The target is a bacterial 4-hydroxybenzoyl-CoA thioesterase.

Target sequence: MARSITMQQRIEFGDCDPAGIVWFPNYHRWLDAASRNYFIKCGLPPWRQTVVERGIVGTPIVSCNASFVCTASYDDVLTIETCIKEWRRKSFVQRHSVSRTTPGGDVQLVMRADEIRVFAMNDGERLRAIEVPADYIELCS

Starting nanobody, numbered sequentially along the chain: QLQLVESGGGLVQAGGSMRLSCAASRNIGYYLMGWHRQAPGKQRELVAKISGEVIDYADSVKGRFTISRDNTKNTVYLQMNSLKVEDTAVYYCAALNTLTGERYWGQGTQVTVSS

All structures and outcomes here are computed predictions, untested by experiment.

## Design 1: CDR1 and CDR2

Gly29→Arg + Ser51→Gly moves predicted affinity up from the starting nanobody, which has no reliable placement on the target. The binder now settles with its Gly51 lightly touching target Lys41, Cys42, Gly43 and Leu139, while its Arg29 makes no lasting contact. Removing the serine side chain may let CDR2 approach closely, though neither edit is tested alone. This design becomes the current lead.

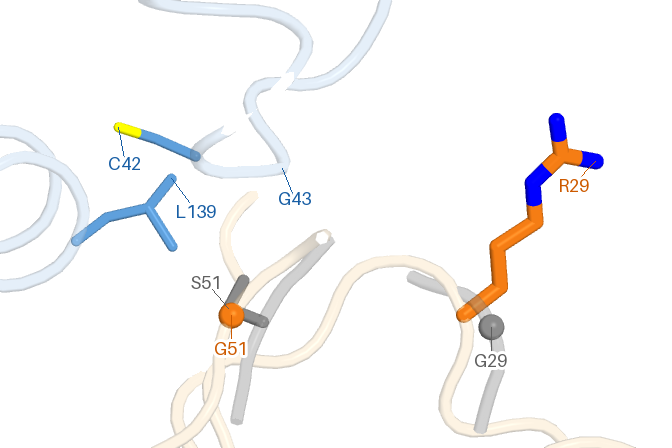
Gly29→Arg + Ser51→Gly, with old side chains in gray, new ones in orange, and target Cys42, Gly43 and Leu139 in blue. Here and below, any dashes link polar atoms that lie close in one sampled model; the text counts only contacts that most of the models share.

## Design 2: position 56

Asp56→Tyr gives roughly the same predicted affinity as the current lead. Binder Asp56 forms a salt bridge with target Arg3, which the tyrosine only grazes. That charge pair therefore seems dispensable, and the lead stays as it is.

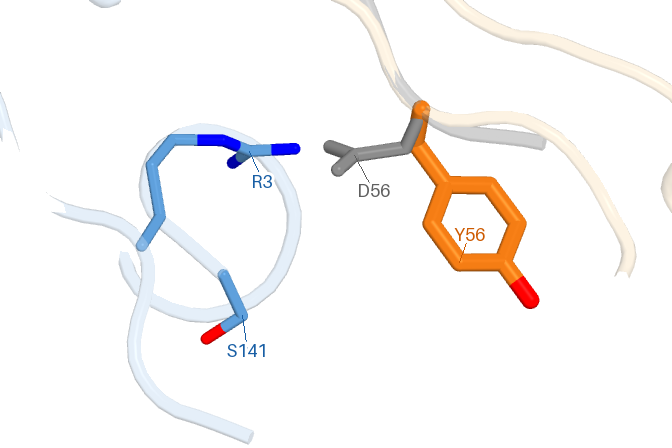
Asp56→Tyr beside target Arg3 and Ser141.

## Design 3: positions 30 and 97

With Tyr30→Asn + Asn97→Asp, modelled affinity holds about level. Binder Tyr30 rests against target Pro45, Pro46 and Gln49, and binder Asn97 brushes target Asp135; neither replacement keeps a steady contact. Binder Val54 also loses its packing against target Cys42, and binder Thr98 its backbone hydrogen bond to target Arg54. The contacts do not explain why these losses cost so little. Neither edit is kept.

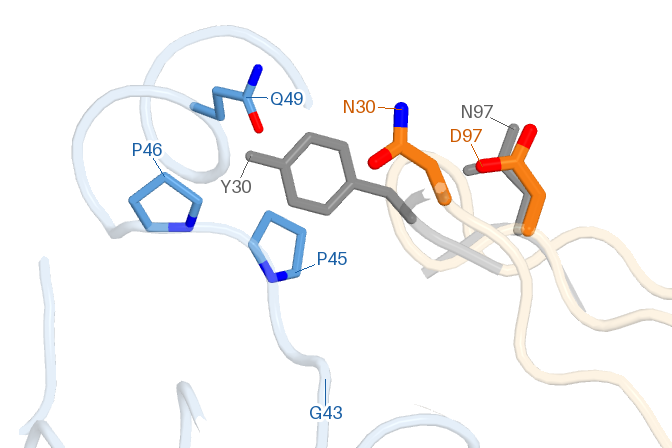
Tyr30→Asn + Asn97→Asp with target Gly43, Pro45, Pro46 and Gln49.

## Design 4: positions 32 and 53

With Leu32→Met + Glu53→Trp, predicted engagement of the target wanes sharply. In the current lead, binder Leu32 lies against target Glu138 and Leu139, while binder Glu53 holds target Lys41 through packing, a salt bridge and a hydrogen bond between backbones. The variant has no dependable placement and is dropped. Tryptophan removes the charge and adds bulk where the backbones meet, a plausible cause, but methionine may contribute too.

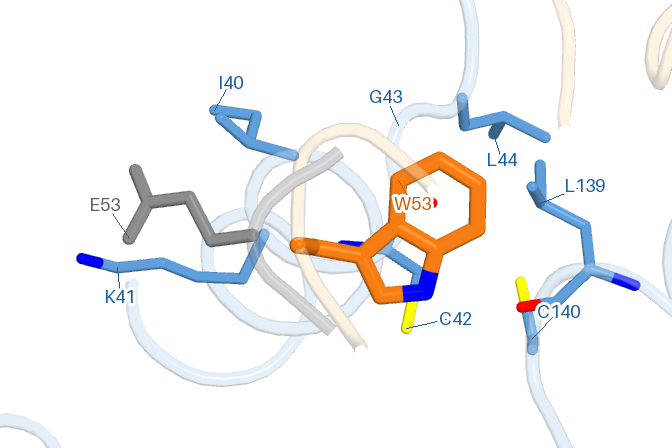
Glu53→Trp, overlaid on the current lead's pose, near target Lys41, Cys42, Gly43 and Leu139.

## Design 5: positions 51 and 99

Gly51→Phe + Leu99→Ile is predicted to make a far worse binder. No clear binding mode remains, and the lead stands. A phenyl ring probably cannot fit where binder Gly51 approaches target Cys42 and Gly43. Isoleucine, which branches nearer the backbone, could also disturb the fit of binder Leu99 against target Pro45 and the target's own Glu53.

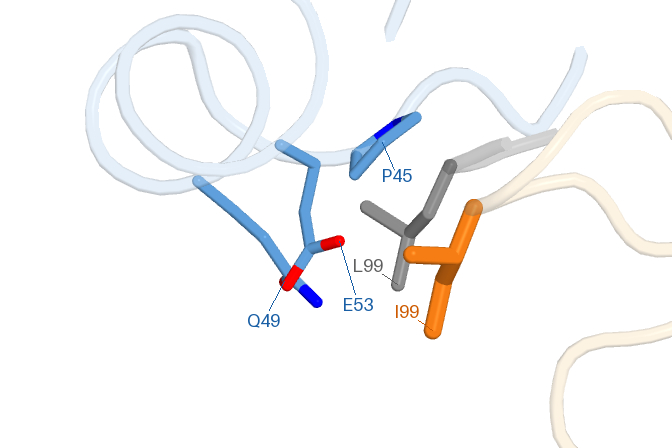
Leu99→Ile beside target Pro45, Gln49 and Glu53.

## Design 6: positions 51 and 55

Gly51→Pro + Ile55→Leu sends predicted affinity far down. The variant lacks a convincing pose and is set aside. Binder Ile55 has no stable target contact to lose, so suspicion falls mainly on the proline, which adds bulk and restricts the backbone where glycine lies close to the target.

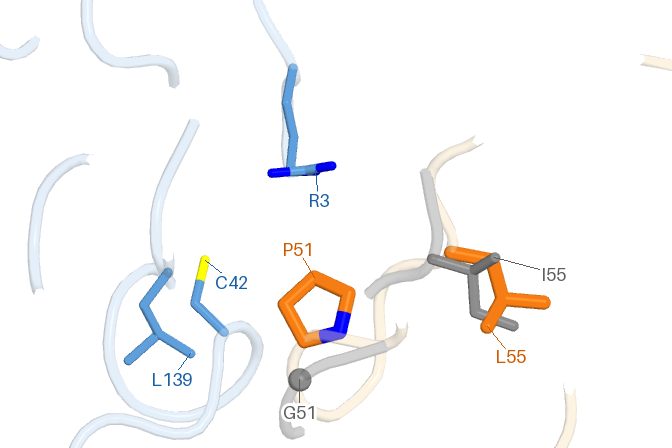
Gly51→Pro + Ile55→Leu, overlaid on the current lead's pose, with target Arg3, Cys42 and Leu139.

## Design 7: positions 30 and 32

Tyr30→Arg + Leu32→Gly brings a large loss in predicted affinity. The binder's placement becomes uncertain, and the lead is unchanged. Design 3 tolerates losing the binder's Tyr30 ring, so the likelier cause is removal of the leucine that covers target Glu138 and Leu139. A penalty from the new arginine cannot be excluded.

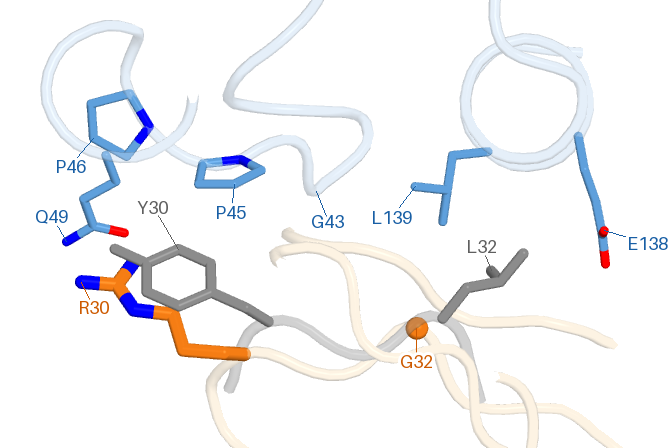
Tyr30→Arg + Leu32→Gly with target Pro45, Pro46, Glu138 and Leu139.

## Design 8: position 96

As a result of Leu96→Asn, computed affinity decreases. Binder Leu96 sits against target Asp135, whereas the asparagine variant finds no reliable pose and is not kept. The side chains are similar in size, which suggests that nonpolar packing matters here even beside an acidic residue.

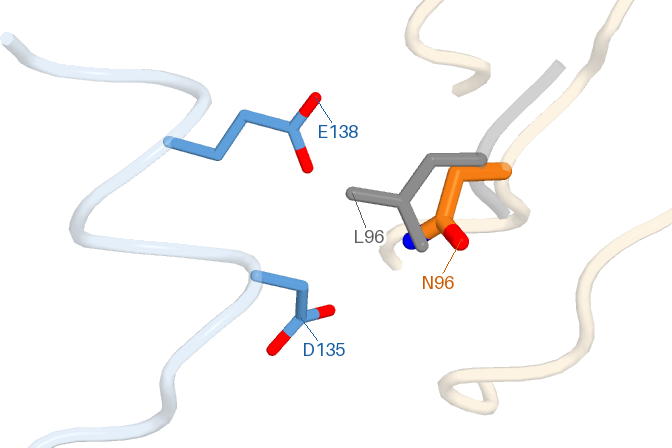
Leu96→Asn beside target Asp135 and Glu138.

## Design 9: positions 56 and 101

With Asp56→Arg + Gly101→Pro, predicted engagement of the target strengthens. Binder residue 56 gives up its salt bridge to target Arg3, instead hydrogen bonding to the backbone of target Met1 and leaning on target Ser141. Binder Gly101 only skims target Arg54 and Asp135, while the proline ring packs against them. The gain could come from arginine's reach, proline's added surface, or both. Both edits enter the current lead.

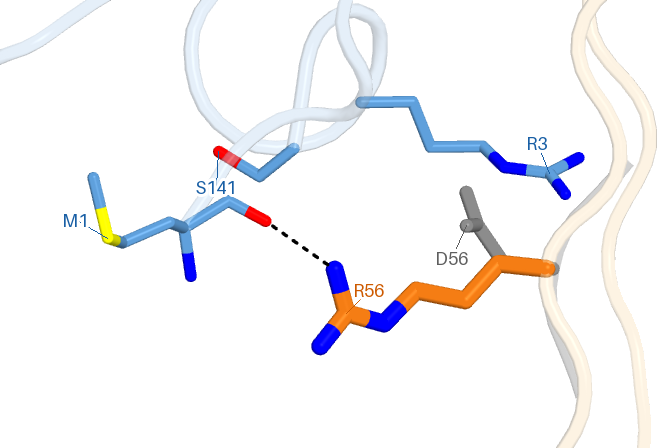
Asp56→Arg with target Met1, Arg3 and Ser141.

## Design 10: positions 30 and 51

Tyr30→Lys + Gly51→Ser is expected to bind far more weakly. Like the starting nanobody, which also has Ser51, it has no settled pose. Even a small side chain may crowd the target around Cys42 and Gly43, although placing lysine by target Pro45 and Pro46 could also hurt. The lead stands.

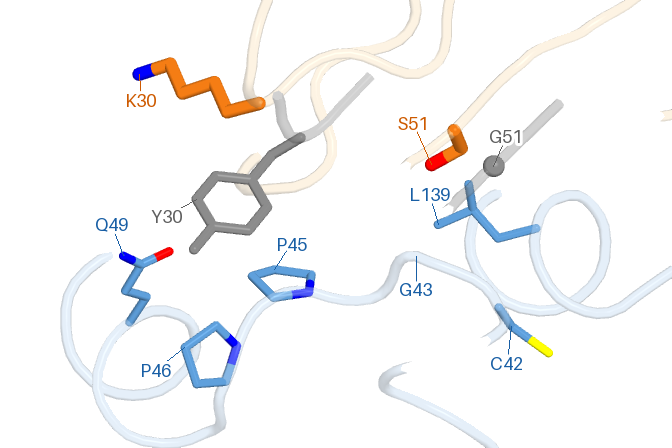
Tyr30→Lys + Gly51→Ser with target Cys42, Gly43, Pro45 and Pro46.

## Design 11: position 32

Leu32→Arg drives predicted affinity far down. The leucine's packing against target Glu138 and Leu139 gives way to an undefined interface, and the edit is dropped. Arginine might seem a natural partner for that glutamate, but this single edit suggests the site needs a compact nonpolar side chain.

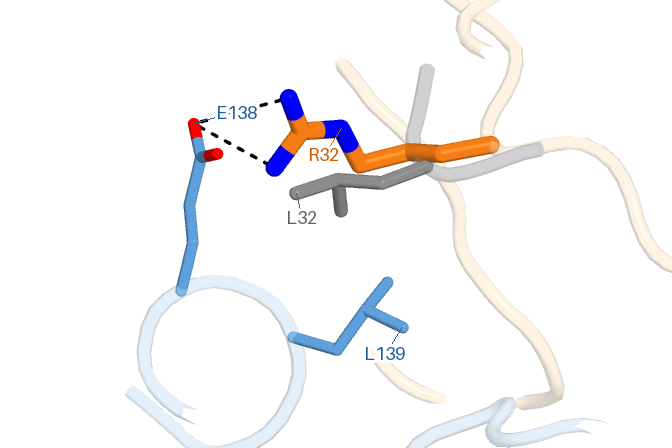
Leu32→Arg beside target Glu138 and Leu139.

## Design 12: position 98

Thr98→Ile yields a gain in predicted affinity. Isoleucine keeps threonine's packing against target Pro45 and Leu139 and its backbone hydrogen bond to target Arg54, and also reaches target Tyr136. A larger, nonpolar side chain with similar branching probably fills this hydrophobic patch better. Elsewhere, binder Leu99 picks up target Gln49, and binder Arg56 loosens from target Ser141. Ile98 joins the current lead.

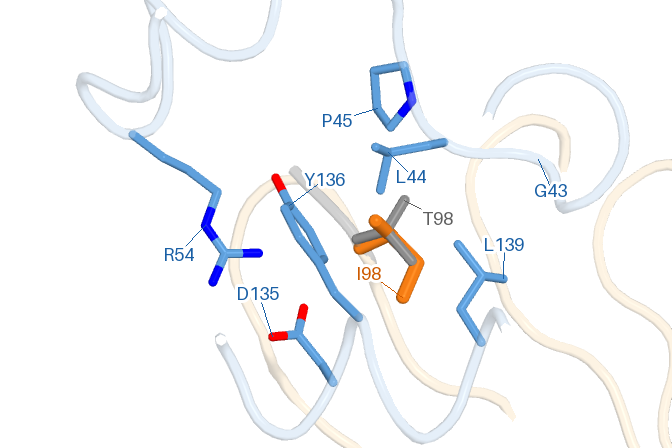
Thr98→Ile among target Pro45, Arg54, Tyr136 and Leu139.

## Design 13: positions 98 and 99

As a result of Ile98→Arg + Leu99→Tyr, modelled affinity falls steeply. The variant cannot be placed with confidence and is discarded. Arginine would bring a charge into the patch formed by target Pro45, Tyr136 and Leu139, and tyrosine may be too large where binder Leu99 meets target Pro45 and Gln49. Either could account for the loss.

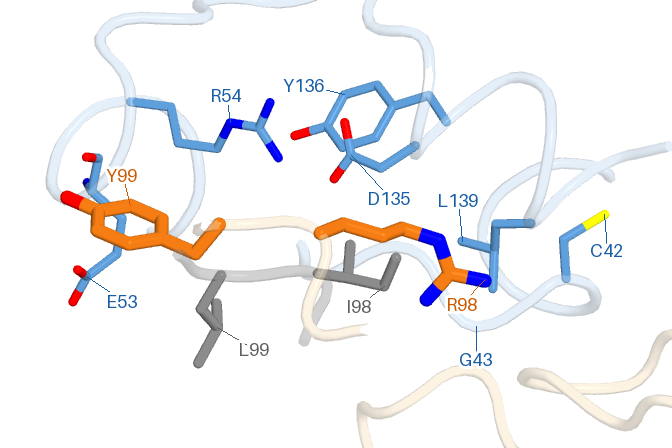
Ile98→Arg + Leu99→Tyr, overlaid on the current lead's pose, with target Glu53, Arg54, Tyr136 and Leu139.

## Design 14: charges in CDR2

With Glu53→Lys + Arg56→Asp, predicted engagement weakens greatly. No trustworthy pose remains, and the lead is retained. Binder Arg56 by now only brushes target Met1, Arg3 and Ser141, and aspartate serves there in an earlier lead. The likelier cause is the charge reversal at binder position 53, which replaces a salt bridge to target Lys41 with opposing lysines.

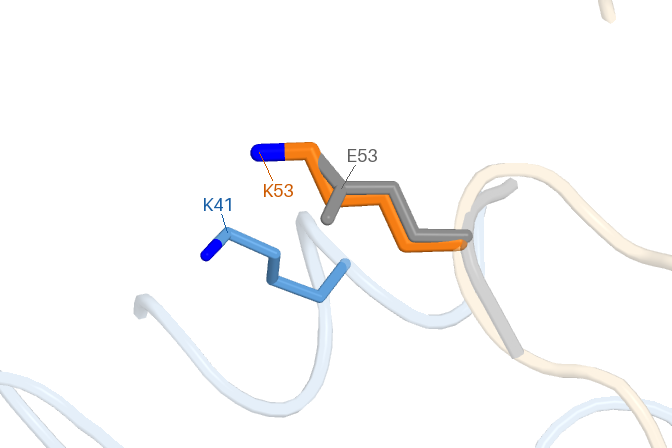
Glu53→Lys, overlaid on the current lead's pose, beside target Lys41.

## Design 15: positions 53 and 56

Glu53→Arg + Arg56→Tyr is predicted to be a much poorer binder. It too lacks a defined pose and is not carried forward. The light contacts of binder Arg56 offer little to lose, and design 2 tolerates tyrosine there. The evidence again points to a positive charge facing target Lys41 in place of the binder's glutamate.

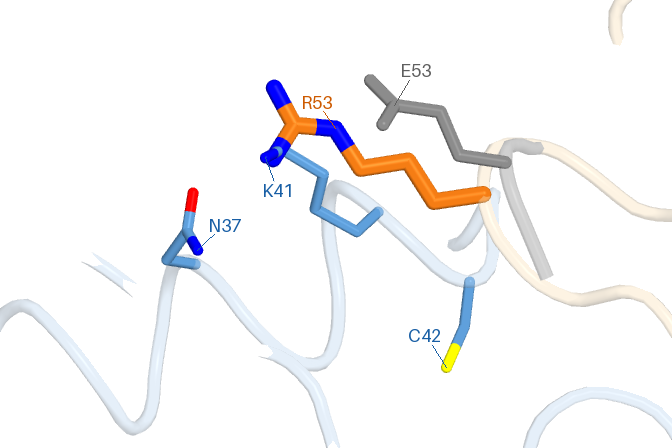
Glu53→Arg, overlaid on the current lead's pose, near target Asn37, Lys41 and Cys42.

## Design 16: positions 98 and 101

Ile98→Met + Pro101→Ser moves predicted affinity up. Methionine keeps contact with target Pro45, Tyr136 and Leu139 and extends to Asp135, though the backbone hydrogen bond to target Arg54 goes. Serine replaces proline's packing with hydrogen bonds to target Arg54 and Asp135, and binder Leu99 loses its packing against target Gln49. A flexible nonpolar chain and a small hydroxyl seem well matched to these neighboring surfaces, but their contributions cannot be separated. Both edits pass into the current lead.

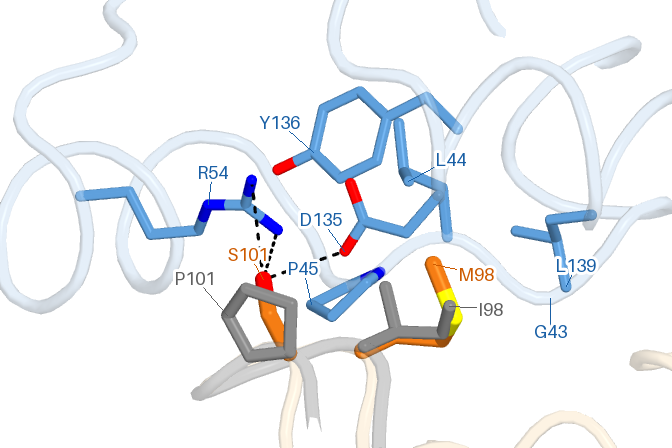
Ile98→Met + Pro101→Ser among target Pro45, Arg54, Asp135, Tyr136 and Leu139.

## Design 17: positions 99 and 101

Leu99→Arg + Ser101→Asn produces a large loss in predicted affinity. The binder no longer has a clear placement, so the lead stands. Arginine could in principle pair with target Glu53, but may spoil the leucine's packing against that residue and Pro45. Asparagine may also be too long to reproduce serine's hydrogen bonds to target Arg54 and Asp135.

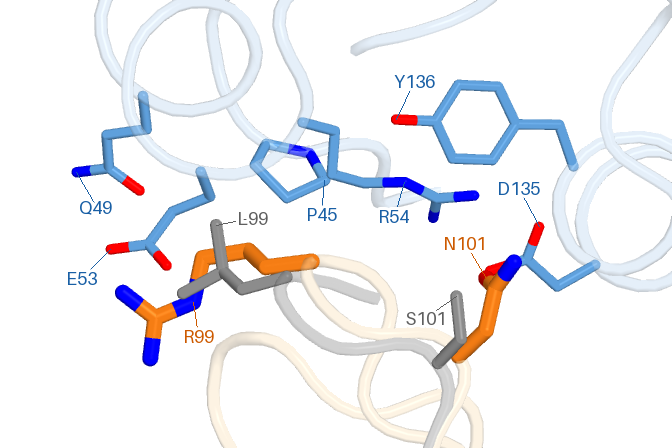
Leu99→Arg + Ser101→Asn, overlaid on the current lead's pose, with target Pro45, Glu53, Arg54 and Asp135.

## What the predictions favor

Design 16 is the best overall, with a confidently modelled interface and far better predicted binding than the start. It carries Gly29→Arg + Ser51→Gly + Asp56→Arg + Thr98→Met + Gly101→Ser.

Final sequence: QLQLVESGGGLVQAGGSMRLSCAASRNIRYYLMGWHRQAPGKQRELVAKIGGEVIRYADSVKGRFTISRDNTKNTVYLQMNSLKVEDTAVYYCAALNMLTSERYWGQGTQVTVSS

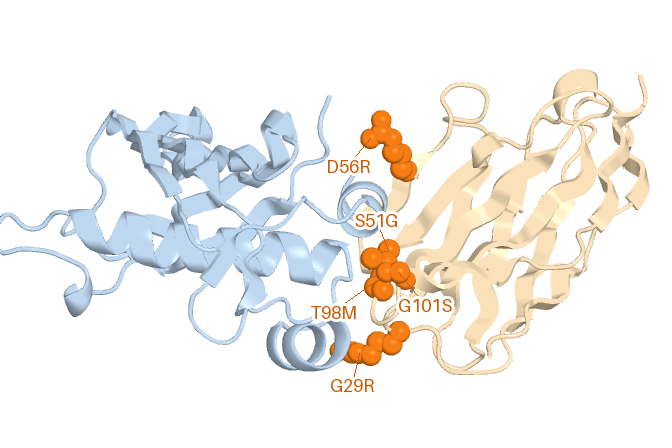
The final complex, with the target in pale blue, the binder in pale orange and side chains that differ from the start as orange spheres.

In CDR2, the predictions favor a close backbone approach, with glycine at binder position 51 and glutamate at 53. Binder Gly52 and Glu53 hydrogen bond backbone to backbone with target Cys42 and Lys41 respectively, and the glutamate also pairs with that lysine's charge. Binder Val54 rests alongside on target Arg3 and Cys42.

They also favor nonpolar packing: binder Leu32 against target Glu138 and Leu139, binder Leu96 against target Asp135, and methionine or isoleucine at binder position 98 against target Pro45, Tyr136 and Leu139. Binder Leu99 adds to the cover of target Pro45, though it is never edited alone.

Polar contacts complete the modelled interface. Binder Ser101 hydrogen bonds to target Arg54 and Asp135. Binder Lys49 bonds to the backbone of target Glu138 and Ser141, and binder Arg103 forms a salt bridge with target Glu138, although no edit tests either. Binder position 56 appears permissive, and position 30 can do without its ring in at least one design.

The predictions argue against replacing binder Leu32 with arginine or Leu96 with asparagine. Less directly, since the evidence comes from paired edits, they disfavor any side chain at binder position 51, a positive or bulky residue at 53, and arginine at 98 or 99.